Designing a nanobody against a DUF559 domain-containing protein

The target is the DUF559 domain-containing protein of Parvularcula marina: MRTYQKHGSSQMADLAENRLAECLERAARGEARFVRGARLGPHMVDFFCMEARLVVELDCAPLRTESARTAHRLRLRSLEQRGYRVLRFWADHVEAAPASVERLVRQALGRGRRPLRHATPAPMPIAA

The starting nanobody, numbered sequentially along its chain: DVQLVESGGGLVQPGGSLRLSCAASGDISRLNSIGWYRQAPGKQRELVATIVFRDFPLYADSVKGRFTISRDNAKNTVYLQMNSLRPEDTAVYYCNADKRDGGGANERYWGQGTLVTVSS

Structure prediction before any mutation:
């Protein structure tokens, strides 16, 4: 079964997701790892780095109904309340600006690796 | 809704410079992204530069090093400084934004465009 799809699925969305995965691999430089299709509590996310508590998501098309937008909003709040940082990229941003995406993710990975004193333990990732 | 009005387009010689402005309704610091796309005749619309996550610029590889995106939150305005312009930069430039508020980047808003022509 395919991983969670926020905007439905298509060949273009699959290609953009692979492109994003390549950006993440280059940004990590072998020092961090992204799990593709990770489960975090009740949520499936596109990419997750446990070391940085960083979720990276691909947005392919605008959501068309208020119900879908509300569900997306609640999911995002839930992830952030659980202590995750969420970066969300449009597919066309990944396609047009891969070097910038890589650099942004690398910056986010560096910030998230600082030890958290007295922090609540990170949720255990659940593989898809 | 977010309303976006572009200005600053015009005719410029190759190697020249131009600064585009995009005035936005509402507080641009609450948007997920705000930036610029362009469409040349007969081509698909493409990203030029955008500011995401409040303060991080993304640049299309084709304009990196020549264009600089910036914003002034007090004026609710985003700027595109375009230097070392080339004929292939000729296009209608569109401001684009999407909301962060209410569940993230769910809706995309477009201005009407401003024409940039780079020609001798």
């Amino acid at each position: 079964m395919r991983t969670y799809q926020k905007h439905g699925s298509s060949q273009m969305a699959d290609l953009a997701e692979n492109r994003l995965a390549e950006c993440l691999e280059r940004a990590a430089r072998g020092e961090a790892r992204f799990v593709r299709g990770a489960r975090l509590g009740p949520h499936m996310v596109d990419f997750f780095c446990m070391e940085a508590r960083l979720v990276v998501e691909l947005d392919c098309a605008p959501l068309r109904t208020e119900s879908a937008r509300t569900a997306h909003r609640l999911r995002l709040r839930s992830l952030e309340q659980r202590g995750y940082r969420v970066l969300r990229f449009w597919a066309d941003h990944v396609e047009a600006a891969p070097a910038s995406v890589e650099r942004l993710v690398r910056q986010a990975l560096g910030r998230g690796r600082r030890p958290l004193r007295h922090a609540t333990p990170a949720p255990m990732p659940i593989a898809a | 809704d977010v309303q976006l009005v572009e200005s600053g387009g015009g005719l410029v010689q190759p190697g020249g410079s131009l600064r585009l402005s995009c005035a936005a309704s509402g507080d641009i610091s609450r948007l997920n992204s705000i930036g610029w796309y362009r469409q040349a005749p007969g081509k698909q619309r493409e990203l030029v530069a955008t500011i995401v996550f409040r303060d991080f610029p993304l640049y299309a590889d084709s304009v990196k090093g020549r264009f600089t995106i910036s914003r002034d939150n007090a004026k609710n305005t985003v700027y595109l400084q375009m230097n070392s312009l080339r004929p292939e930069d000729t296009a209608v430039y569109y401001c684009n934004a999407d909301k962060r508020d209410g569940g993230g980047a769910n809706e995309r808003y477009w201005g009407q465009g401003t024409l940039v022509t780079v020609s001798s």

All structures and outcomes here are computational predictions, so every effect on binding is computed rather than measured in an experiment.

1. What does F53Y+D98T+R108N do? The binder's Phe53, in CDR2, lies against target Leu87, Arg88, Phe89 and Leu104. In CDR3, Asp98 hydrogen-bonds to target Trp90, while Arg108 rests on that ring and forms a salt bridge with target Asp92. The variant scores far below its parent, the best design so far, and cannot be placed reliably. Losing the salt bridge or burying a hydroxyl could each be responsible.

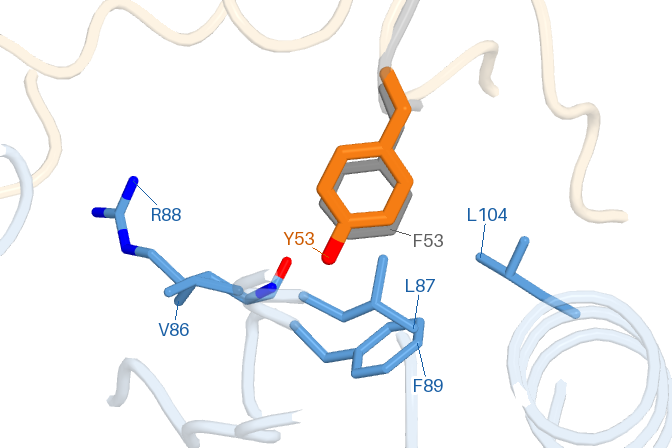
F53Y overlaid on the parent's pose near target Leu87, Phe89 and Leu104, with the old side chain gray, the new one orange and target residues blue. Dashes in these pictures mark polar contacts in a single prediction; the text follows the consensus of the predictions, so the two can differ.

2. How does P57I+G102Y fare? Pro57 in CDR2 grazes target Ser100, and Gly102 in CDR3 grazes target Arg73. The calculation disfavors the pair. Ile57 adds nothing, while Tyr102 reaches target Arg77 and the binder shifts. Its Phe53 leaves target Phe89, and its Arg100 gains a salt bridge to target Asp59 but nears the like-charged target Arg88. The new contacts apparently do not repay these costs.

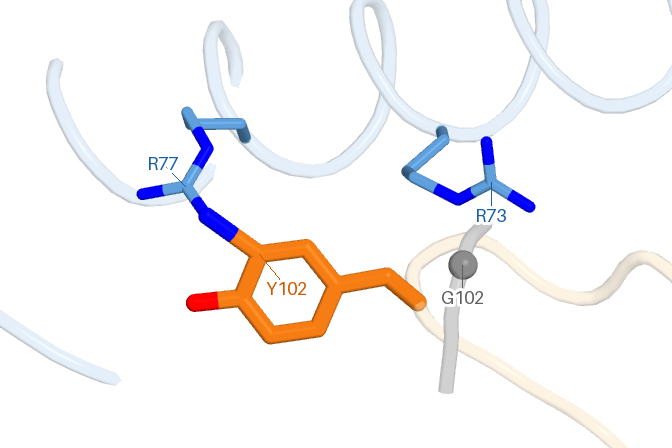
G102Y beside target Arg73 and Arg77.

3. What about N32Q+R108V? Asn32 in CDR1 brushes target Arg88 and Trp90, and Arg108 engages target Trp90 and Asp92. This variant ranks far worse, with no dependable pose. Valine has neither arginine's reach nor its charge, making it the likelier culprit, though it is not tested alone.

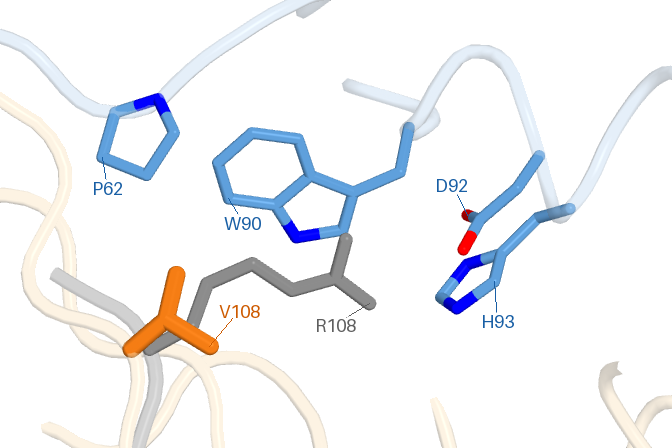
R108V overlaid on the parent's pose near target Trp90 and Asp92.

4. What happens with D98G+A105N? Both CDR3 residues lie against target Trp90, with Asp98 also hydrogen-bonding to it. The calculation favors this variant, which becomes the parent. The binder shifts, leaving Gly98 in faint contact with Trp90 and Asn105 skimming target Cys60 and Pro62. Binder Phe56 loses target Gln107, and binder Arg30 nears the like-charged target Arg73. These contacts do not explain the gain, although removing an aspartate may spare the cost of burying its charge.

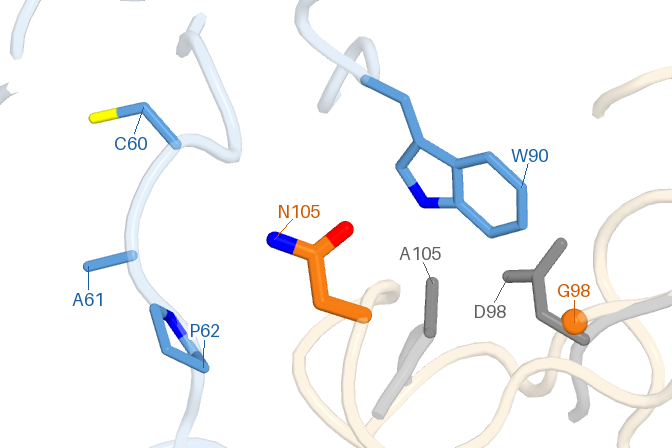
D98G+A105N near target Cys60, Pro62 and Trp90, with the old binder overlaid on the new pose.

5. Where does F56L+G98L lead? Phe56 in CDR2 covers Arg103 and Leu104 on a target helix, and Gly98 just reaches target Trp90. The variant falls far below the parent in score, and its position is uncertain. Leucine may cover the helix less well than a flat ring, or crowd the space that glycine leaves open.

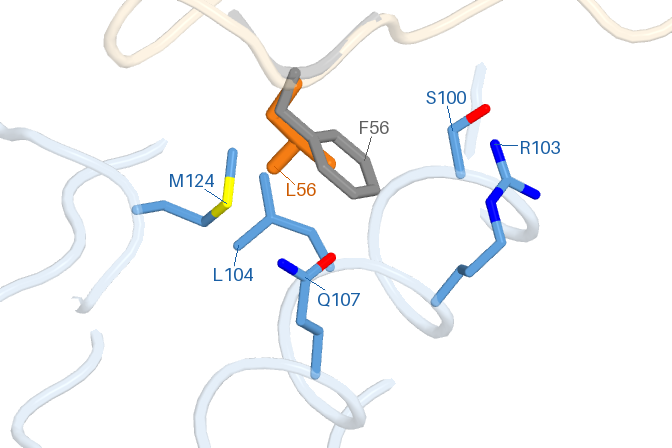
F56L overlaid on the parent's pose near target Arg103 and Leu104.

6. What comes of R54Y+N96E+G103T? Arg54 in CDR2 leans on target Pro125. In CDR3, Asn96 grazes target Trp90, and Gly103 skims target Asp59, Ala61 and Leu63. The calculation strongly disfavors the combination. Tyr54 spreads over His118, Ala122, Pro125 and Ala127 in the target's tail, Thr103 meets target Arg73, and Glu96 finds no lasting partner. As the binder shifts, its Phe53 loses target Phe89, and its Arg100 trades target Glu80 for Asp59, close to Arg88. Extra contact with a probably flexible tail seems poor compensation.

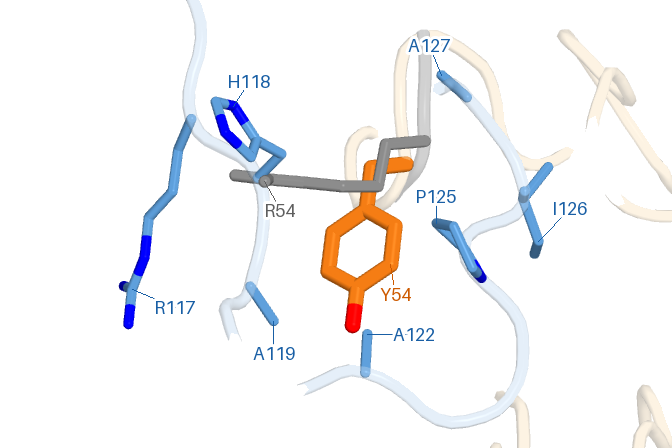
R54Y beside target His118, Ala122, Pro125 and Ala127.

7. How do two new hydroxyls, F56Y+G98S, compare with the parent? Phe56 rests on target Arg103 and Leu104, and Gly98 sits near target Trp90. The variant ranks far worse and yields no trustworthy complex. Either substitution could be at fault, but this is another loss in which position 98 regains a side chain, hinting that room there matters.

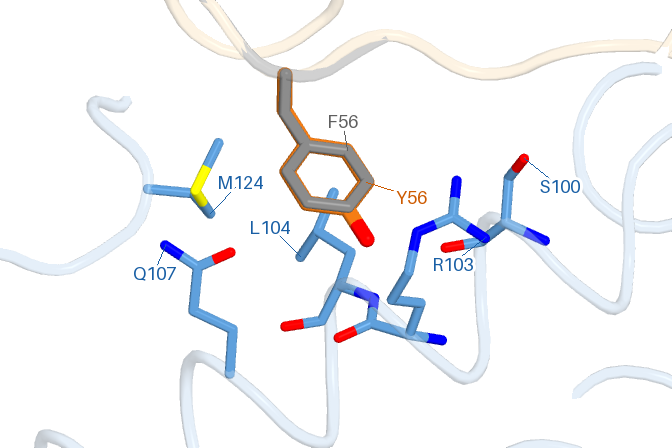
F56Y overlaid on the parent's pose near target Arg103 and Leu104.

8. What is the effect of S33K+L58W? Ser33 in CDR1 lightly touches target Trp90, while Leu58 in CDR2 nestles against target His93 and Ser100. The score is far below the parent's, and no pose is reliable. Both replacements are much larger, so crowding near the middle of the interface is a plausible cause.

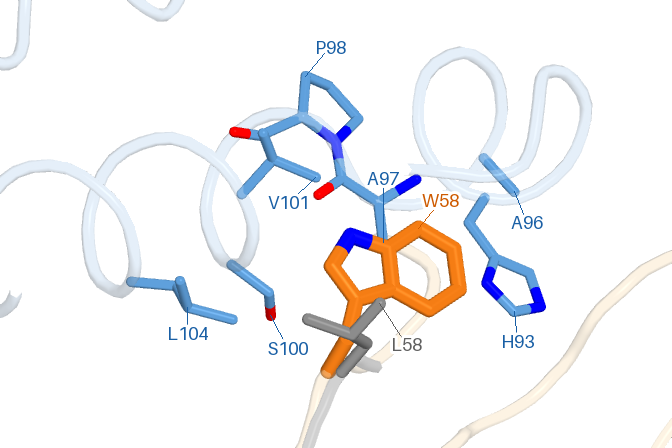
L58W overlaid on the parent's pose near target His93 and Ser100.

9. And S29T+N105V+E107R? Ser29 in CDR1 has no regular partner. In CDR3, Asn105 skims target Cys60 and Pro62, and Glu107 grazes target Arg69. The variant is heavily disfavored by the calculation, which cannot settle on a placement. Reversing the charge beside Arg69 may introduce repulsion, although the other substitutions cannot be cleared.

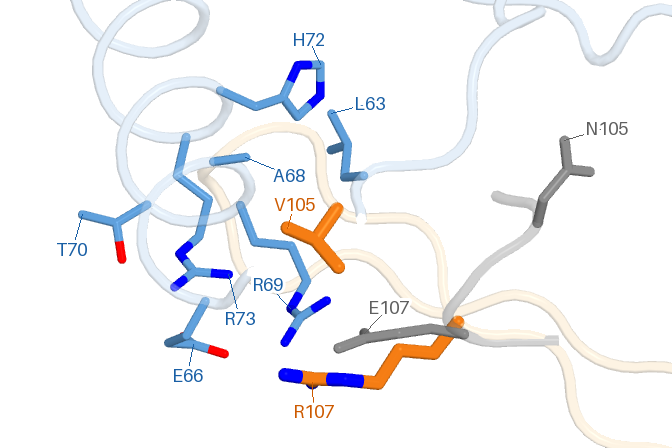
N105V+E107R overlaid on the parent's pose near target Leu63, Arg69 and Arg73.

10. What does S33A+F56Y+Y59P bring? Ser33 brushes target Trp90, Phe56 covers target Arg103 and Leu104, and Tyr59 in CDR2 hydrogen-bonds through its backbone to target Ser100. The variant scores about level with the parent, which is kept. Ala33 settles against Trp90, Pro59 preserves the backbone bond, and Tyr56 stays on Leu104 while hydrogen-bonding to its backbone. Binder Leu58 moves from target His93 to Ala97. Tyrosine can evidently fit at 56, which casts more suspicion on G98S in variant 7.

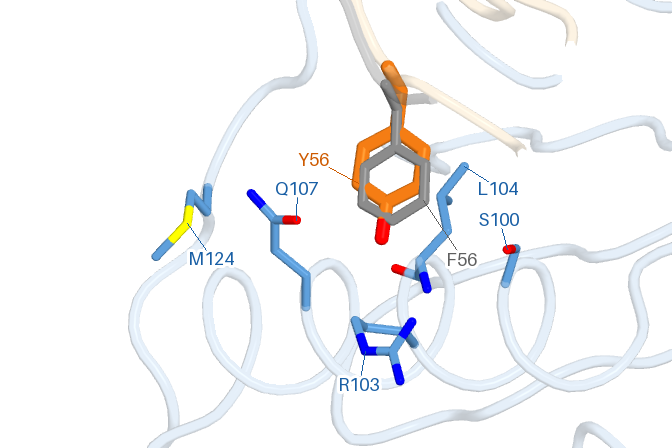
F56Y beside target Arg103 and Leu104.

11. How does L31F+F53L+D55N turn out? Leu31 in CDR1 makes no lasting contact. Phe53 lies among target Leu87, Phe89, Leu104, Met124 and Pro125, and Asp55 in CDR2 grazes Met124. The variant ranks better and takes over as the parent. Leu53 fits against target Leu87, Leu104 and Ile126, while Phe31 and Asn55 have no steady partners. In the shifted pose, the backbone of binder Pro57 hydrogen-bonds to target Arg103, and binder Arg30 leaves target Arg73, though binder Arg100 loses its salt bridge to target Glu80. A smaller hydrophobic residue may let CDR2 seat better, but the credit cannot be divided.

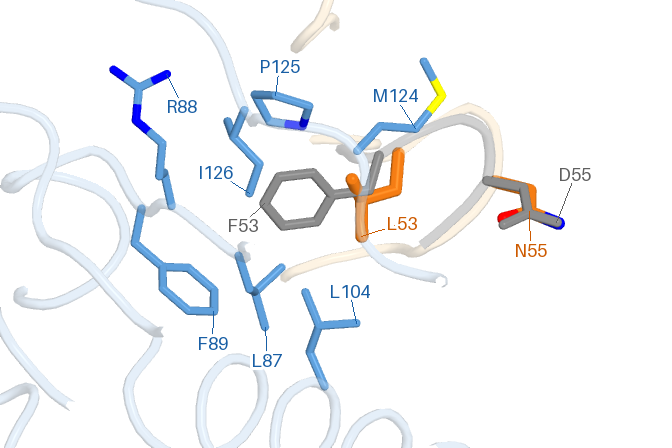
F53L+D55N near target Leu87, Leu104, Met124 and Ile126.

12. What follows from Y59W+D101N+R108Y? The backbones of Tyr59 and of CDR3's Asp101 hydrogen-bond to target Ser100 and Arg73, respectively, and Arg108 still engages target Trp90 and Asp92. The variant scores far below the parent, without a credible pose. Tyrosine might stack on Trp90 but cannot supply a salt bridge, a shortcoming shared by every replacement tried at 108.

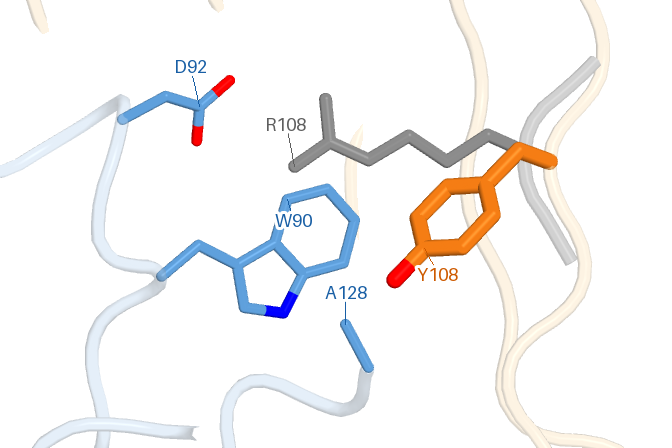
R108Y overlaid on the parent's pose near target Trp90 and Asp92.

13. Where does L53N+L58M+G104S rank? Leu53 contacts target Leu87, Leu104 and Ile126, Leu58 contacts target His93 and Ser100, and Gly104 in CDR3 brushes target Leu63. It ranks far worse. Asn53 only skims the target's leucines and Met124, Met58 exchanges His93 for target Val101, and Ser104 grazes target Asp59 and Ala61. A polar amide probably suits the greasy patch at 53 poorly, though all three changes may contribute.

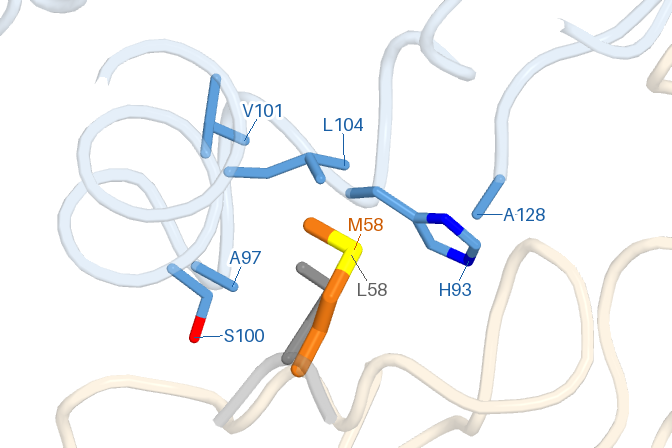
L58M beside target His93, Ser100 and Val101.

14. What does the calculation make of T50I+D101N+G104R? Thr50 in CDR2 sits against target His93, Asp101 bonds through its backbone to target Arg73, and Gly104 brushes target Leu63. It strongly disfavors them and gives no reliable pose. Removing a negative charge and adding a positive one near an arginine-rich helix may be costly, and isoleucine could crowd His93.

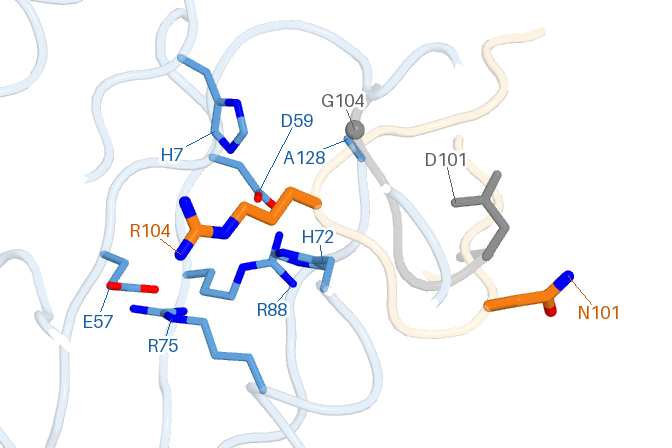
G104R+D101N overlaid on the parent's pose near target Asp59, His72 and Arg75.

15. How about F56L+G102A? In this parent, Phe56 spans target Arg103, Leu104 and Gln107, while Gly102 grazes target Arg69, His72 and Arg73. The variant scores far lower. Leu56 retains only Leu104, and Ala102 lightly touches His72, Arg73 and target Leu76. Reduced coverage of the helix is a likely reason, although the loop may also need its glycine.

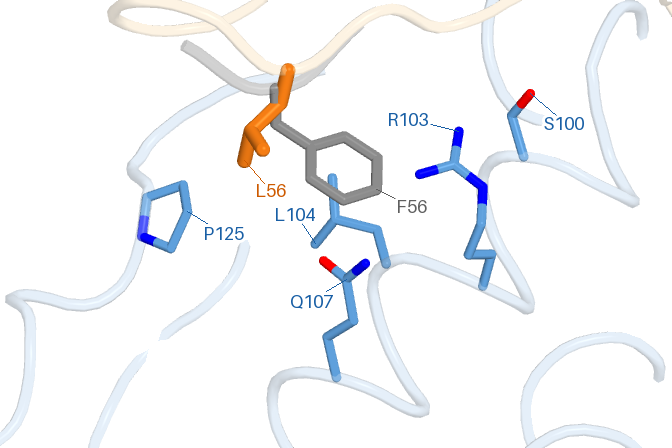
F56L beside target Arg103, Leu104 and Gln107.

16. What changes with N32Q+G104A? Asn32 now skims target Ile126 and Ala127, and Gly104 brushes target Leu63. The ranking is essentially unchanged, and the parent stays. Gln32 has no steady contact, while Ala104 rests on target Pro62. Both peripheral positions seem to accept these modest changes, which points further toward R108V as the trouble in variant 3.

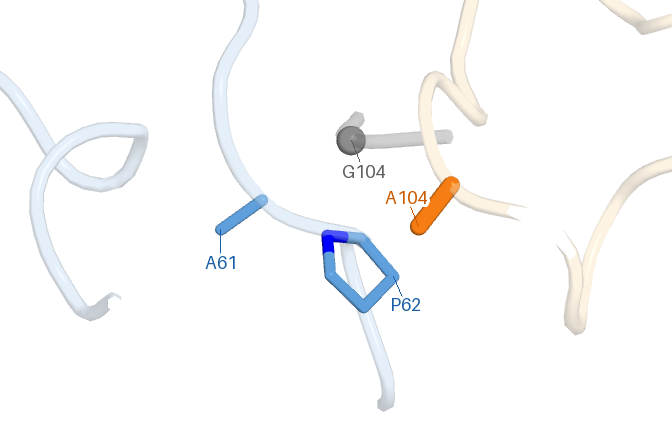
G104A beside target Ala61 and Pro62, with the old binder overlaid on the new pose.

17. What results from F56V+G104S? Phe56 lies across target Arg103, Leu104 and Gln107, and Gly104 is at the edge of target Leu63. The variant ranks far worse than the parent. The binder shifts, Val56 keeps only Leu104, and Ser104 has no lasting contact. The pattern suggests that 56 needs a broad ring, though serine at 104 also appears only in losing variants.

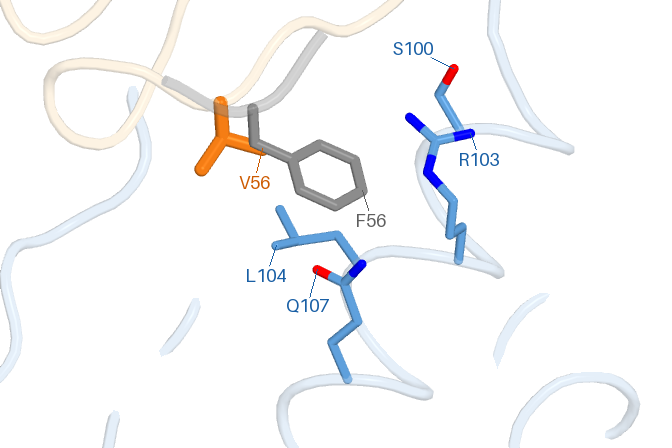
F56V beside target Arg103, Leu104 and Gln107.

The best design overall is variant 11, which carries L31F+F53L+D55N+D98G+A105N and scores above the start, with a confidently predicted interface: DVQLVESGGGLVQPGGSLRLSCAASGDISRFNSIGWYRQAPGKQRELVATIVLRNFPLYADSVKGRFTISRDNAKNTVYLQMNSLRPEDTAVYYCNAGKRDGGGNNERYWGQGTLVTVSS

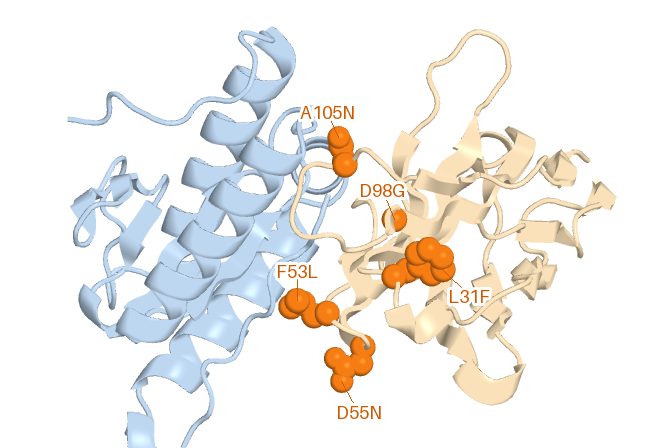
The final complex, with the target pale blue, the binder pale orange and the side chains that differ from the start as orange spheres.

The predictions favor a binder that engages the target's surface from Leu87 to Gln107 through CDR2, the framework and CDR3. They prefer a hydrophobic residue at binder position 53, leucine in the best design, against target Leu87 and Leu104, and an aromatic ring at 56 over target Arg103, Leu104 and Gln107. They also favor keeping binder Arg108, which both covers target Trp90 and pairs with target Asp92. Around target His93, the model retains binder Thr50, Leu58 and the untested framework residues Tyr37 and Leu47, with backbone hydrogen bonds from binder positions 57, 59, 61 and 101 securing the edges.

Small residues appear to suit binder positions 33 and 98 beside target Trp90, with glycine preferred at 98. The calculations argue against replacing Arg108, losing the ring at 56, placing a polar group at 53, adding bulk at 33, 50 or 58, and making CDR3 more positive near target Arg69 and Arg73. Because every variant combines substitutions, these predicted preferences remain inferences, best supported where the same pattern recurs.